# Mutating an antibody against the FDX-ACB domain of phenylalanine-tRNA ligase

The target is the FDX-ACB domain of the Bacillus cereus phenylalanine-tRNA ligase beta subunit: PRFPSMTRDMAVVVTKETKAGEMKQVIAEAGGELLKDVTLFDLYEGEKMEEGKKSLAFSMTYFDAERTLTDEEVTEAHNRVLTTVEEKFGAELR

The starting antibody Fv is: VH: QVQLQQSGPRLVRPSQTLSLTCAISGDSVSSKYLAWSWIRQSPSRGLEWLGRTRDYFEWLNDYAVSVKSRITVNPDTSRNQFTLQLNSVTPEDTALYYCARVELHKGAFDIWGQGTLVTVSS VL: QSALTQPASVSGSPGQSITISCTGTSSNIEAFDYVSWYQQHPDKAPKVLLYEGDKRASGVSSRFSGSKSGNTASLTISGLQAEDQADYHCSSYASNSQWVFGGGTKLTVL

Computed backbone of the complex, before any changes:
Amino acid sequence: PRFPSMTRDMAVVVTKETKAGEMKQVIAEAGGELLKDVTLFDLYEGEKMEEGKKSLAFSMTYFDAERTLTDEEVTEAHNRVLTTVEEKFGAELR
Amino acid sequence: QVQLQQSGPRLVRPSQTLSLTCAISGDSVSSKYLAWSWIRQSPSRGLEWLGRTRDYFEWLNDYAVSVKSRITVNPDTSRNQFTLQLNSVTPEDTALYYCARVELHKGAFDIWGQGTLVTVSS
Amino acid sequence: QSALTQPASVSGSPGQSITISCTGTSSNIEAFDYVSWYQQHPDKAPKVLLYEGDKRASGVSSRFSGSKSGNTASLTISGLQAEDQADYHCSSYASNSQWVFGGGTKLTVL
Repeated sequence: PRFPSMTRDMAVVVTKETKAGEMKQVIAEAGGELLKDVTLFDLYEGEKMEEGKKSLAFSMTYFDAERTLTDEEVTEAHNRVLTTVEEKFGAELR
Repeated sequence: QVQLQQSGPRLVRPSQTLSLTCAISGDSVSSKYLAWSWIRQSPSRGLEWLGRTRDYFEWLNDYAVSVKSRITVNPDTSRNQFTLQLNSVTPEDTALYYCARVELHKGAFDIWGQGTLVTVSS
Repeated sequence: QSALTQPASVSGSPGQSITISCTGTSSNIEAFDYVSWYQQHPDKAPKVLLYEGDKRASGVSSRFSGSKSGNTASLTISGLQAEDQADYHCSSYASNSQWVFGGGTKLTVL
């Protein structure tokens, strides 16, 4: 890309039955056109999690091909992602 | 830049505990997006991941199923290092042991220690 | 028995291209974006070549490229050189917070 990107993380606690691929799709849709990449970079299912729960961490990359994004608009897009994931998956933000 | 320096004994008796140390320079063991792993290599099994530790909201550990009952990986922030303890070793644990760094966003072992050949023998 | 299957050996002549396969399952290669490749010369630690299937690590020649389709990942080395003679390992993140490796492939440059 010709213009700088911004990266934001999201870490959530969800039930073990939650499908990361399904969540990834919902994240991509919620972030809209500014969100260009979603990567799951950490998964933890060990004893430090509440029984039946796991931790998923995603990295989101925001940019536009024709301009530099402001921090405010990236934050707004990222907040939509956070809210959507909370609502659709019952995710607990970390 | 970043270097991983291994130390520990080269001969361990069966039923004893294998202990190795990996000292880190150029990075912090507690860096948020890094993980610290142990991997071993033998002619019969090739490369085998054993476990990792990382500081992501809290210290988290993951261990290979094959050794989960016998392994502990501990960070030591004051000395900027991490350790491997493998209990109740047998000759099957004879291997070349490596420590390695993972950058979590990339998911690969991008910096490796020099290797320590550990023999488990009577 | 390695979780990922690689050919035991491959060979090629200087200047040729070769491809090394790494076949896993729906629990590792197919499910995750974390496939990586390592080069290992005798008596040396492995060195990362590729991560995320097709991205080159810093300082790695563009002669090394990768791809992934379904449960199979591939490493291609073009323009073979004598220095490419080494062992090559693939790795993948796997279900239940595991990391798995292939059995390794010995590349001989004839």

The site lies on beta strands carrying target D9, A11, A57 and the stretch from T39 to Y44, bordered by loop residues E45, K48 and R94 and helical K24. Numbering is sequential along each chain, and residues without a chain label are the target's. All structures and outcomes here come from computation, with no affinity measured. Each candidate is built on the baseline, the best design so far, and compared with it.

## Heavy-chain H to L at position 105; light-chain F to Y at 32 and N to G at 96

Heavy-chain H105 rests on F41, light-chain N96 grazes E45, and light-chain F32 has no lasting contact. The modelled interaction gets stronger, and this becomes the baseline.

The leucine covers T39 and F41, the glycine backbone hydrogen-bonds to E45, and the tyrosine brushes L43. Heavy-chain K32 and E58 gain salt bridges to D9 and K48, respectively. Better nonpolar packing and a more adaptable loop may both contribute.

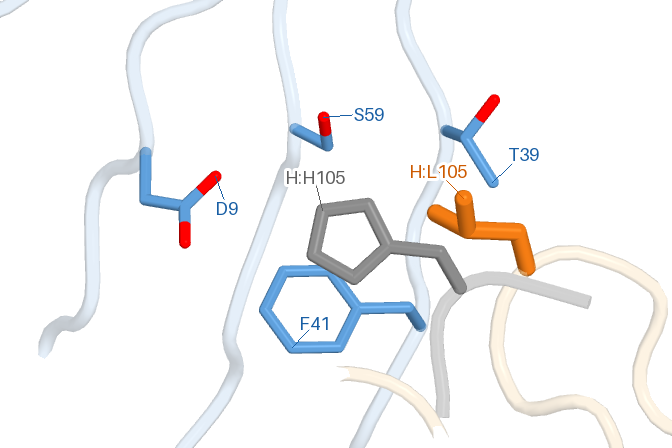
Heavy-chain H (gray) to L (orange) at position 105, with target residues including T39 and F41 in blue. Only one of the repeated predictions is pictured each time, with dashes for its possible hydrogen bonds; the text goes by what most predictions agree on, which may be fewer bonds.

## Heavy-chain Y to N at position 33; light-chain Y to V at 34 and G to Y at 96

Heavy-chain Y33 lies against D9 and F41, hydrogen-bonding to D9. Light-chain Y34 bonds to the L40 backbone, and light-chain G96 to E45. Predicted affinity falls sharply. No reliable pose emerges, perhaps because three hydrogen-bonding positions change together.

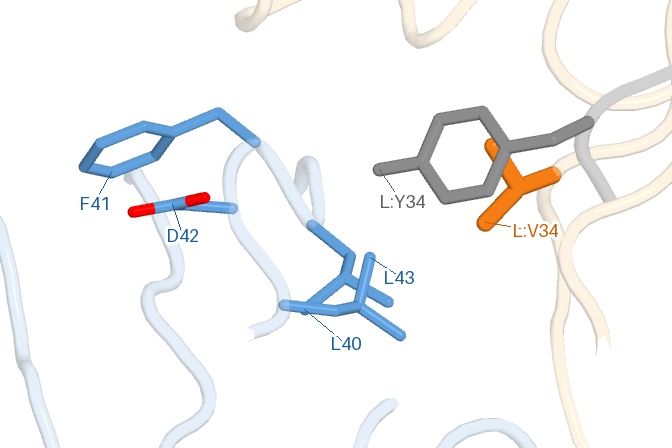
Light-chain Y to V at position 34, near target L40 and F41.

## Heavy-chain Y to G at position 33; light-chain Y to D at 32

Heavy-chain Y33 spans D9 and F41, while light-chain Y32 only skims L43. The calculation strongly disfavors this pair. Neither replacement holds a contact, and heavy-chain K32 loses D9. Removing the ring from F41 is a plausible cost.

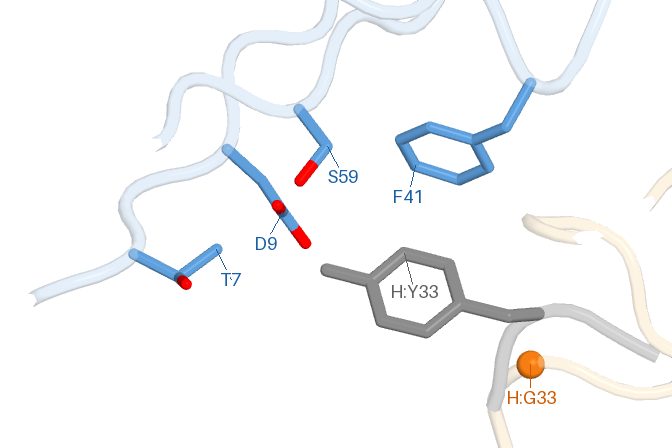
Heavy-chain Y to G at position 33, beside target D9 and F41.

## Heavy-chain F to S at position 57, W to K at 59 and L to N at 105

Heavy-chain F57 contacts A11 and R94, the heavy-chain W59 backbone bonds to K48, and heavy-chain L105 covers T39 and F41. This is a far poorer predicted binder, with no dependable placement. Making three hydrophobic side chains polar probably sacrifices too much packing.

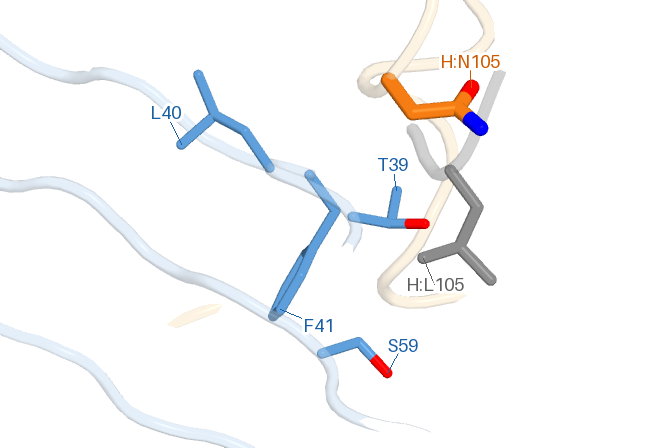
Heavy-chain L to N at position 105, beside target T39 and F41.

## Heavy-chain R to K at position 54; light-chain Y to T at 34 and Y to R at 93

Heavy-chain R54 forms a salt bridge with D42 and bonds to the L43 backbone. Light-chain Y34 holds L40, and light-chain Y93 contacts L43 and E45. The modelled interaction gets much weaker.

The lysine merely leans on D42, and the threonine loses contact. The new arginine reaches D42 and the F41 backbone, apparently without compensating. Lysine may be unable to reproduce arginine's two-point grip.

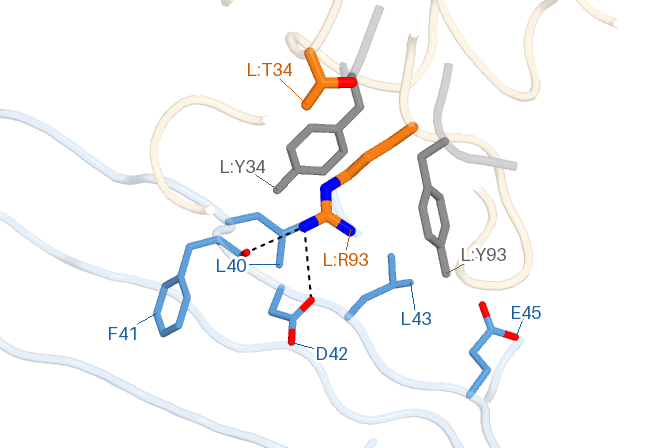
Light-chain Y to R at position 93 and Y to T at 34, near target L40 through L43.

## Heavy-chain F to Y at position 57 and E to D at 58; light-chain S to R at 97

Heavy-chain F57 meets A11 and R94, heavy-chain E58 pairs with K48 and R94, and light-chain S97 bonds to the E45 backbone. The combination is predicted to be very harmful. The pose is uncertain, so a shorter acid falling out of reach and an arginine crowding the backbone are only possibilities.

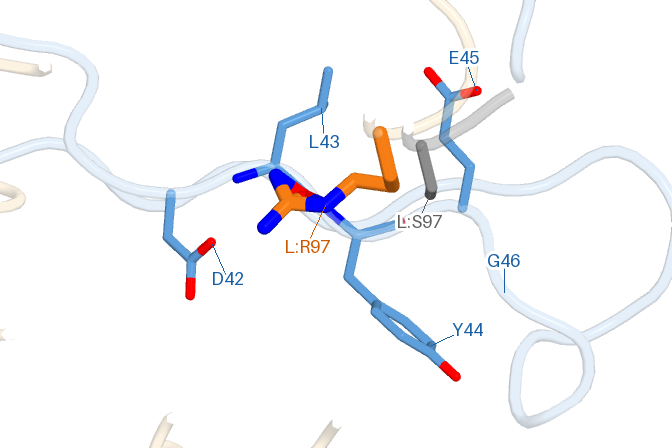
Light-chain S to R at position 97, near target L43 through E45.

## Heavy-chain Y to P at position 33 and N to D at 61

The tyrosine engages D9 and F41, while the asparagine grazes Y44. Predicted affinity drops steeply. The aspartate still grazes Y44, but proline makes no stable contact and heavy-chain K32 loses D9, suggesting the tyrosine is the greater loss.

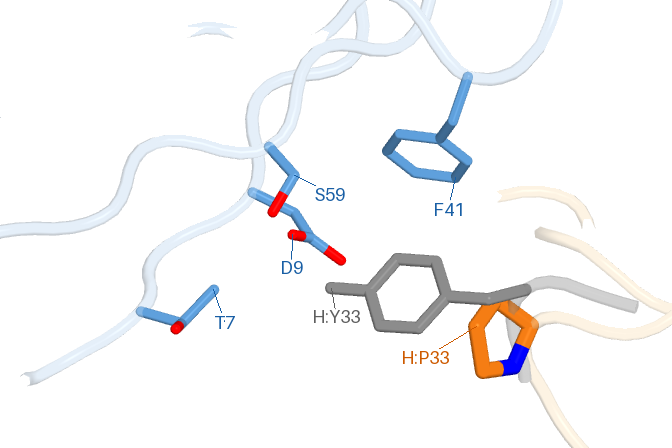
Heavy-chain Y to P at position 33, beside target D9 and F41.

## Heavy-chain Y to W at position 56 and L to Y at 104; light-chain Y to W at 93

Heavy-chain Y56 sits against A11, F41 and A57, heavy-chain L104 against F41, and light-chain Y93 against L43 and E45. The calculation disfavors this candidate.

Heavy-chain W56 gains D42 but leaves both alanines, and heavy-chain Y104 adds T39. Light-chain W93 keeps L43 without the E45 hydrogen bond. The larger rings may fit this surface less closely.

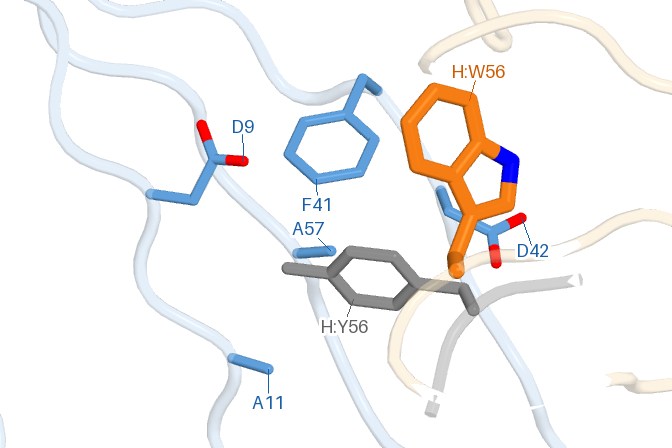
Heavy-chain Y to W at position 56, near target A11, F41 and A57.

## Heavy-chain Y to F at position 56; light-chain S to D at 95

The tyrosine covers A11, F41 and A57, and the serine just reaches E45. Predicted affinity rises, and both mutations carry forward.

Phenylalanine keeps all three partners and adds D42, while the aspartate stays marginal. This largely nonpolar patch may prefer a ring without a hydroxyl, though the mutations are not tested separately.

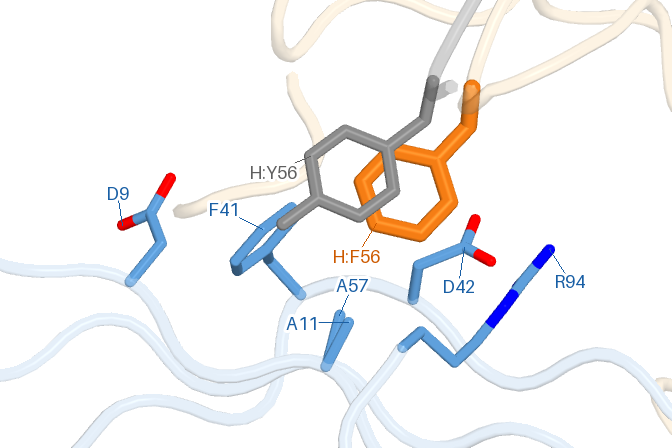
Heavy-chain Y to F at position 56, near target A11, F41, D42 and A57.

## Heavy-chain F to L at position 57 and L to A at 105; light-chain Y to P at 34

Heavy-chain F57 touches A11 and R94, heavy-chain L105 covers T39 and F41, and light-chain Y34 holds L40. The result is a poorer predicted binder. Leucine retains only R94, alanine scarcely reaches its partners, and proline loses contact, so thinner packing is a likely cause.

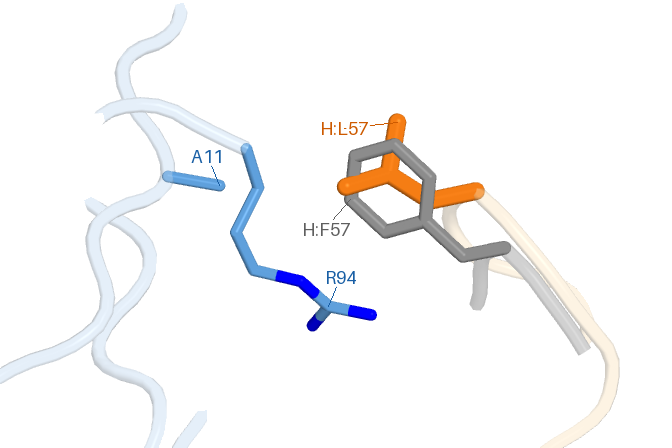
Heavy-chain F to L at position 57, beside target A11 and R94.

## Light-chain Y to P at position 34 and Y to L at 93

The first tyrosine contacts L40 and bonds to its backbone, and the second rests on L43. The calculation favors this pair, making it the baseline.

Proline again makes no lasting contact, leucine keeps L43, and light-chain Y32 gains A20, perhaps as its loop resettles. The previous candidate's loss therefore more likely reflects its heavy-chain mutations.

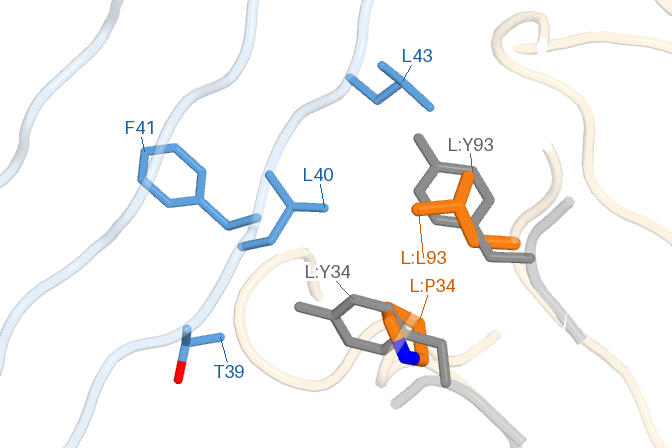
Light-chain Y to P at position 34 and Y to L at 93, near target L40 and L43.

## Heavy-chain A to G at position 35 and L to G at 104

The alanine has no regular target partner, and the leucine lies on F41. The modelled interaction weakens greatly.

Heavy-chain G35 stays out of contact, and heavy-chain G104 only brushes F41. Heavy-chain L105 gains L40 and D42, but light-chain Y32 loses A20 and L43, and light-chain D33 loses its K24 salt bridge. Together the glycines may loosen the loops.

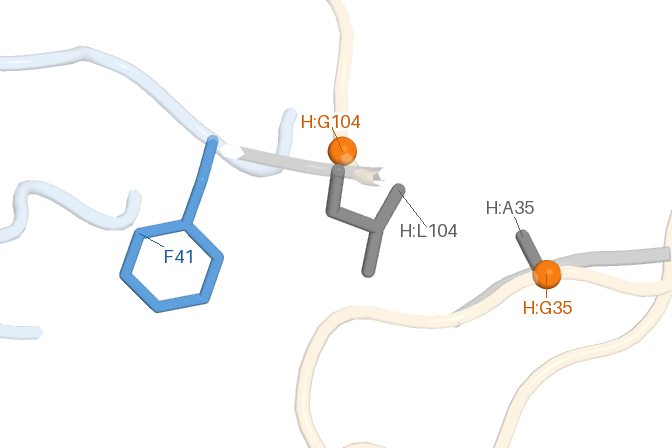
Heavy-chain L to G at position 104 and A to G at 35, with target F41.

## Heavy-chain R to K at position 54; light-chain L to G at 93

The arginine grips D42 and the L43 backbone, and the leucine also lies against L43. Predicted affinity falls far below the baseline. No trustworthy pose results, possibly because both holds on L43 are disturbed.

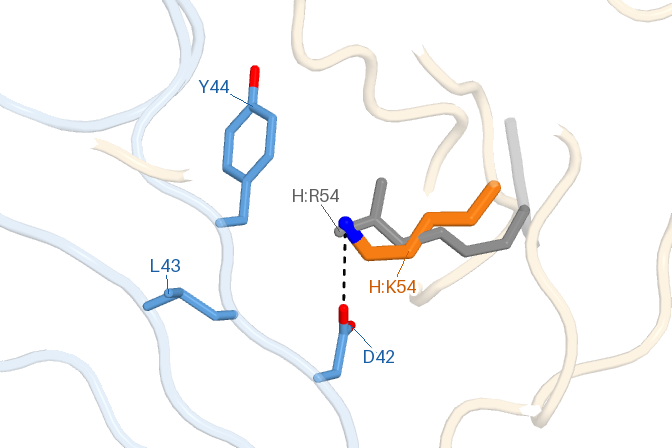
Heavy-chain R to K at position 54, beside target D42 and L43.

## Heavy-chain V to L at position 102 and L to G at 104; light-chain E to G at 30

Of these, only heavy-chain L104 steadily touches the target, at F41. The set is predicted to be helpful and joins the baseline.

Heavy-chain G104 skims L40 and F41, and the other two remain out of contact. Heavy-chain R52 gains a bond to the L43 backbone, and heavy-chain D62 meets Y44. Glycine at heavy-chain 104 seems to depend on its accompanying mutations, in a way the contacts do not fully explain.

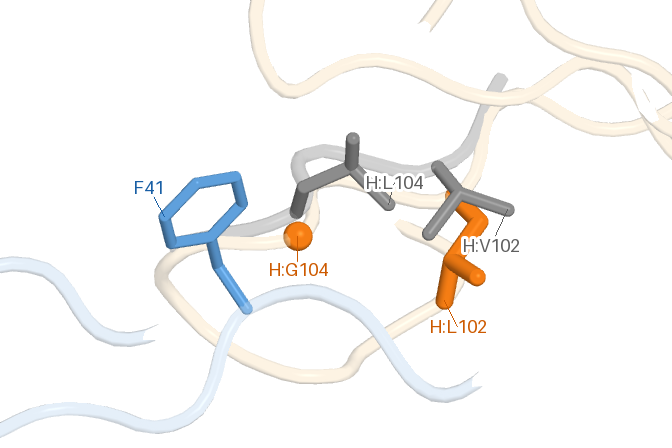
Heavy-chain L to G at position 104 and V to L at 102, with target F41.

## Heavy-chain R to Y at position 54, L to Y at 60 and N to M at 61

The arginine holds D42 and L43, the leucine rests on Y44, and the asparagine grazes it. This candidate is heavily disfavored by the calculation and cannot be placed reliably. Losing the positive charge opposite D42 may contribute.

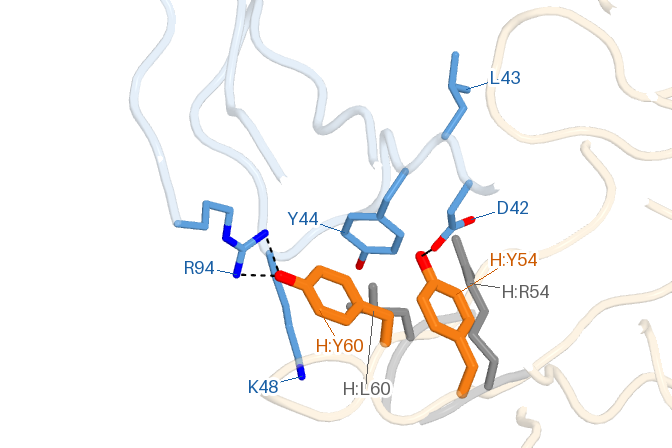
Heavy-chain L to Y at position 60 and R to Y at 54, near target D42 and Y44.

## Heavy-chain Y to L at position 33 and G to W at 104; light-chain D to H at 95

The tyrosine engages D9 and F41, the glycine skims L40 and F41, and the aspartate brushes E45. A much poorer predicted binder results. Without a convincing pose, a lost D9 hydrogen bond and crowding by tryptophan remain conjecture.

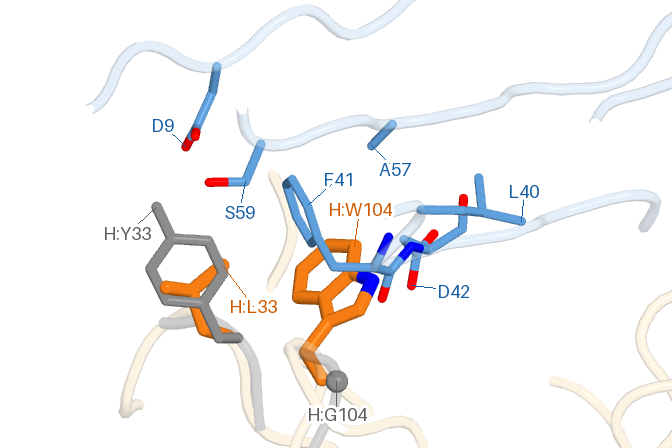
Heavy-chain G to W at position 104 and Y to L at 33, laid onto the baseline pose near target D9 and F41.

## Heavy-chain Y to F at position 33 and F to S at 56

The tyrosine bonds to D9 and contacts F41, and heavy-chain F56 covers A11, F41, D42 and A57. The modelled interaction gets weaker.

Heavy-chain F33 keeps the packing without the hydrogen bond, while serine holds no contact. Heavy-chain F57 also loses A11, and heavy-chain R54 its L43 bond. Either mutation could be responsible.

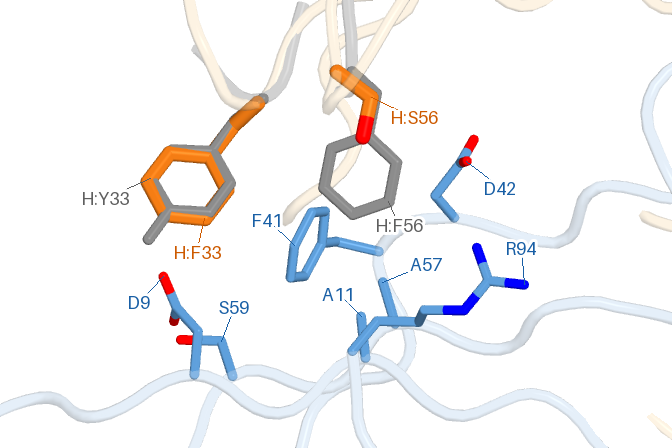
Heavy-chain Y to F at position 33 and F to S at 56, near target D9, A11 and F41.

## The final design and what the target wants

The best design is a far better predicted binder than the start, with a confidently modelled interface. It carries heavy-chain F56, L102, G104 and L105, and light-chain G30, Y32, P34, L93, D95 and G96.

Its sequence is: VH: QVQLQQSGPRLVRPSQTLSLTCAISGDSVSSKYLAWSWIRQSPSRGLEWLGRTRDFFEWLNDYAVSVKSRITVNPDTSRNQFTLQLNSVTPEDTALYYCARLEGLKGAFDIWGQGTLVTVSS VL: QSALTQPASVSGSPGQSITISCTGTSSNIGAYDPVSWYQQHPDKAPKVLLYEGDKRASGVSSRFSGSKSGNTASLTISGLQAEDQADYHCSSLADGSQWVFGGGTKLTVL

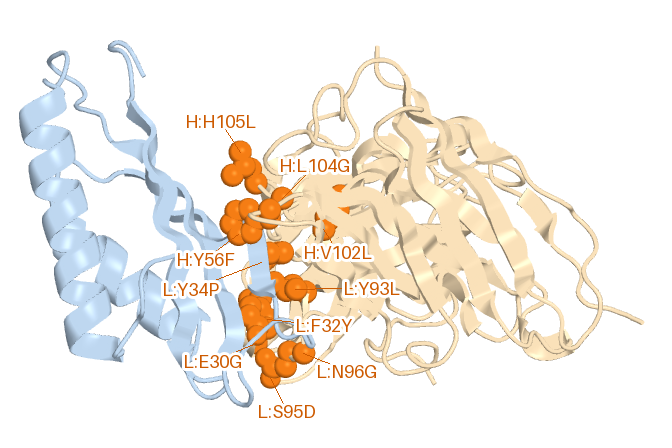
The final complex, with the target pale blue, the binder pale orange and mutated side chains as orange spheres.

The predictions favor close hydrophobic cover over A11, F41 and A57, supplied by heavy-chain F56, F57 and L105, with light-chain Y32 and L93 against L43. They favor tyrosine at heavy-chain 33, offering a ring to F41 and a hydrogen bond to D9, and arginine at heavy-chain 54, spanning D42 and the L43 backbone.

Around this core, heavy-chain K32, heavy-chain E58 and light-chain D33 complement the charges of D9, K48 and K24, respectively. The small light-chain G96 and S97 hydrogen-bond at E45.

The calculation disfavors candidates that replace heavy-chain Y33, R54 or F57, put tryptophan or serine at heavy-chain 56, or make heavy-chain 105 small or polar. Since every mutation comes with others, these preferences remain inferences from combinations.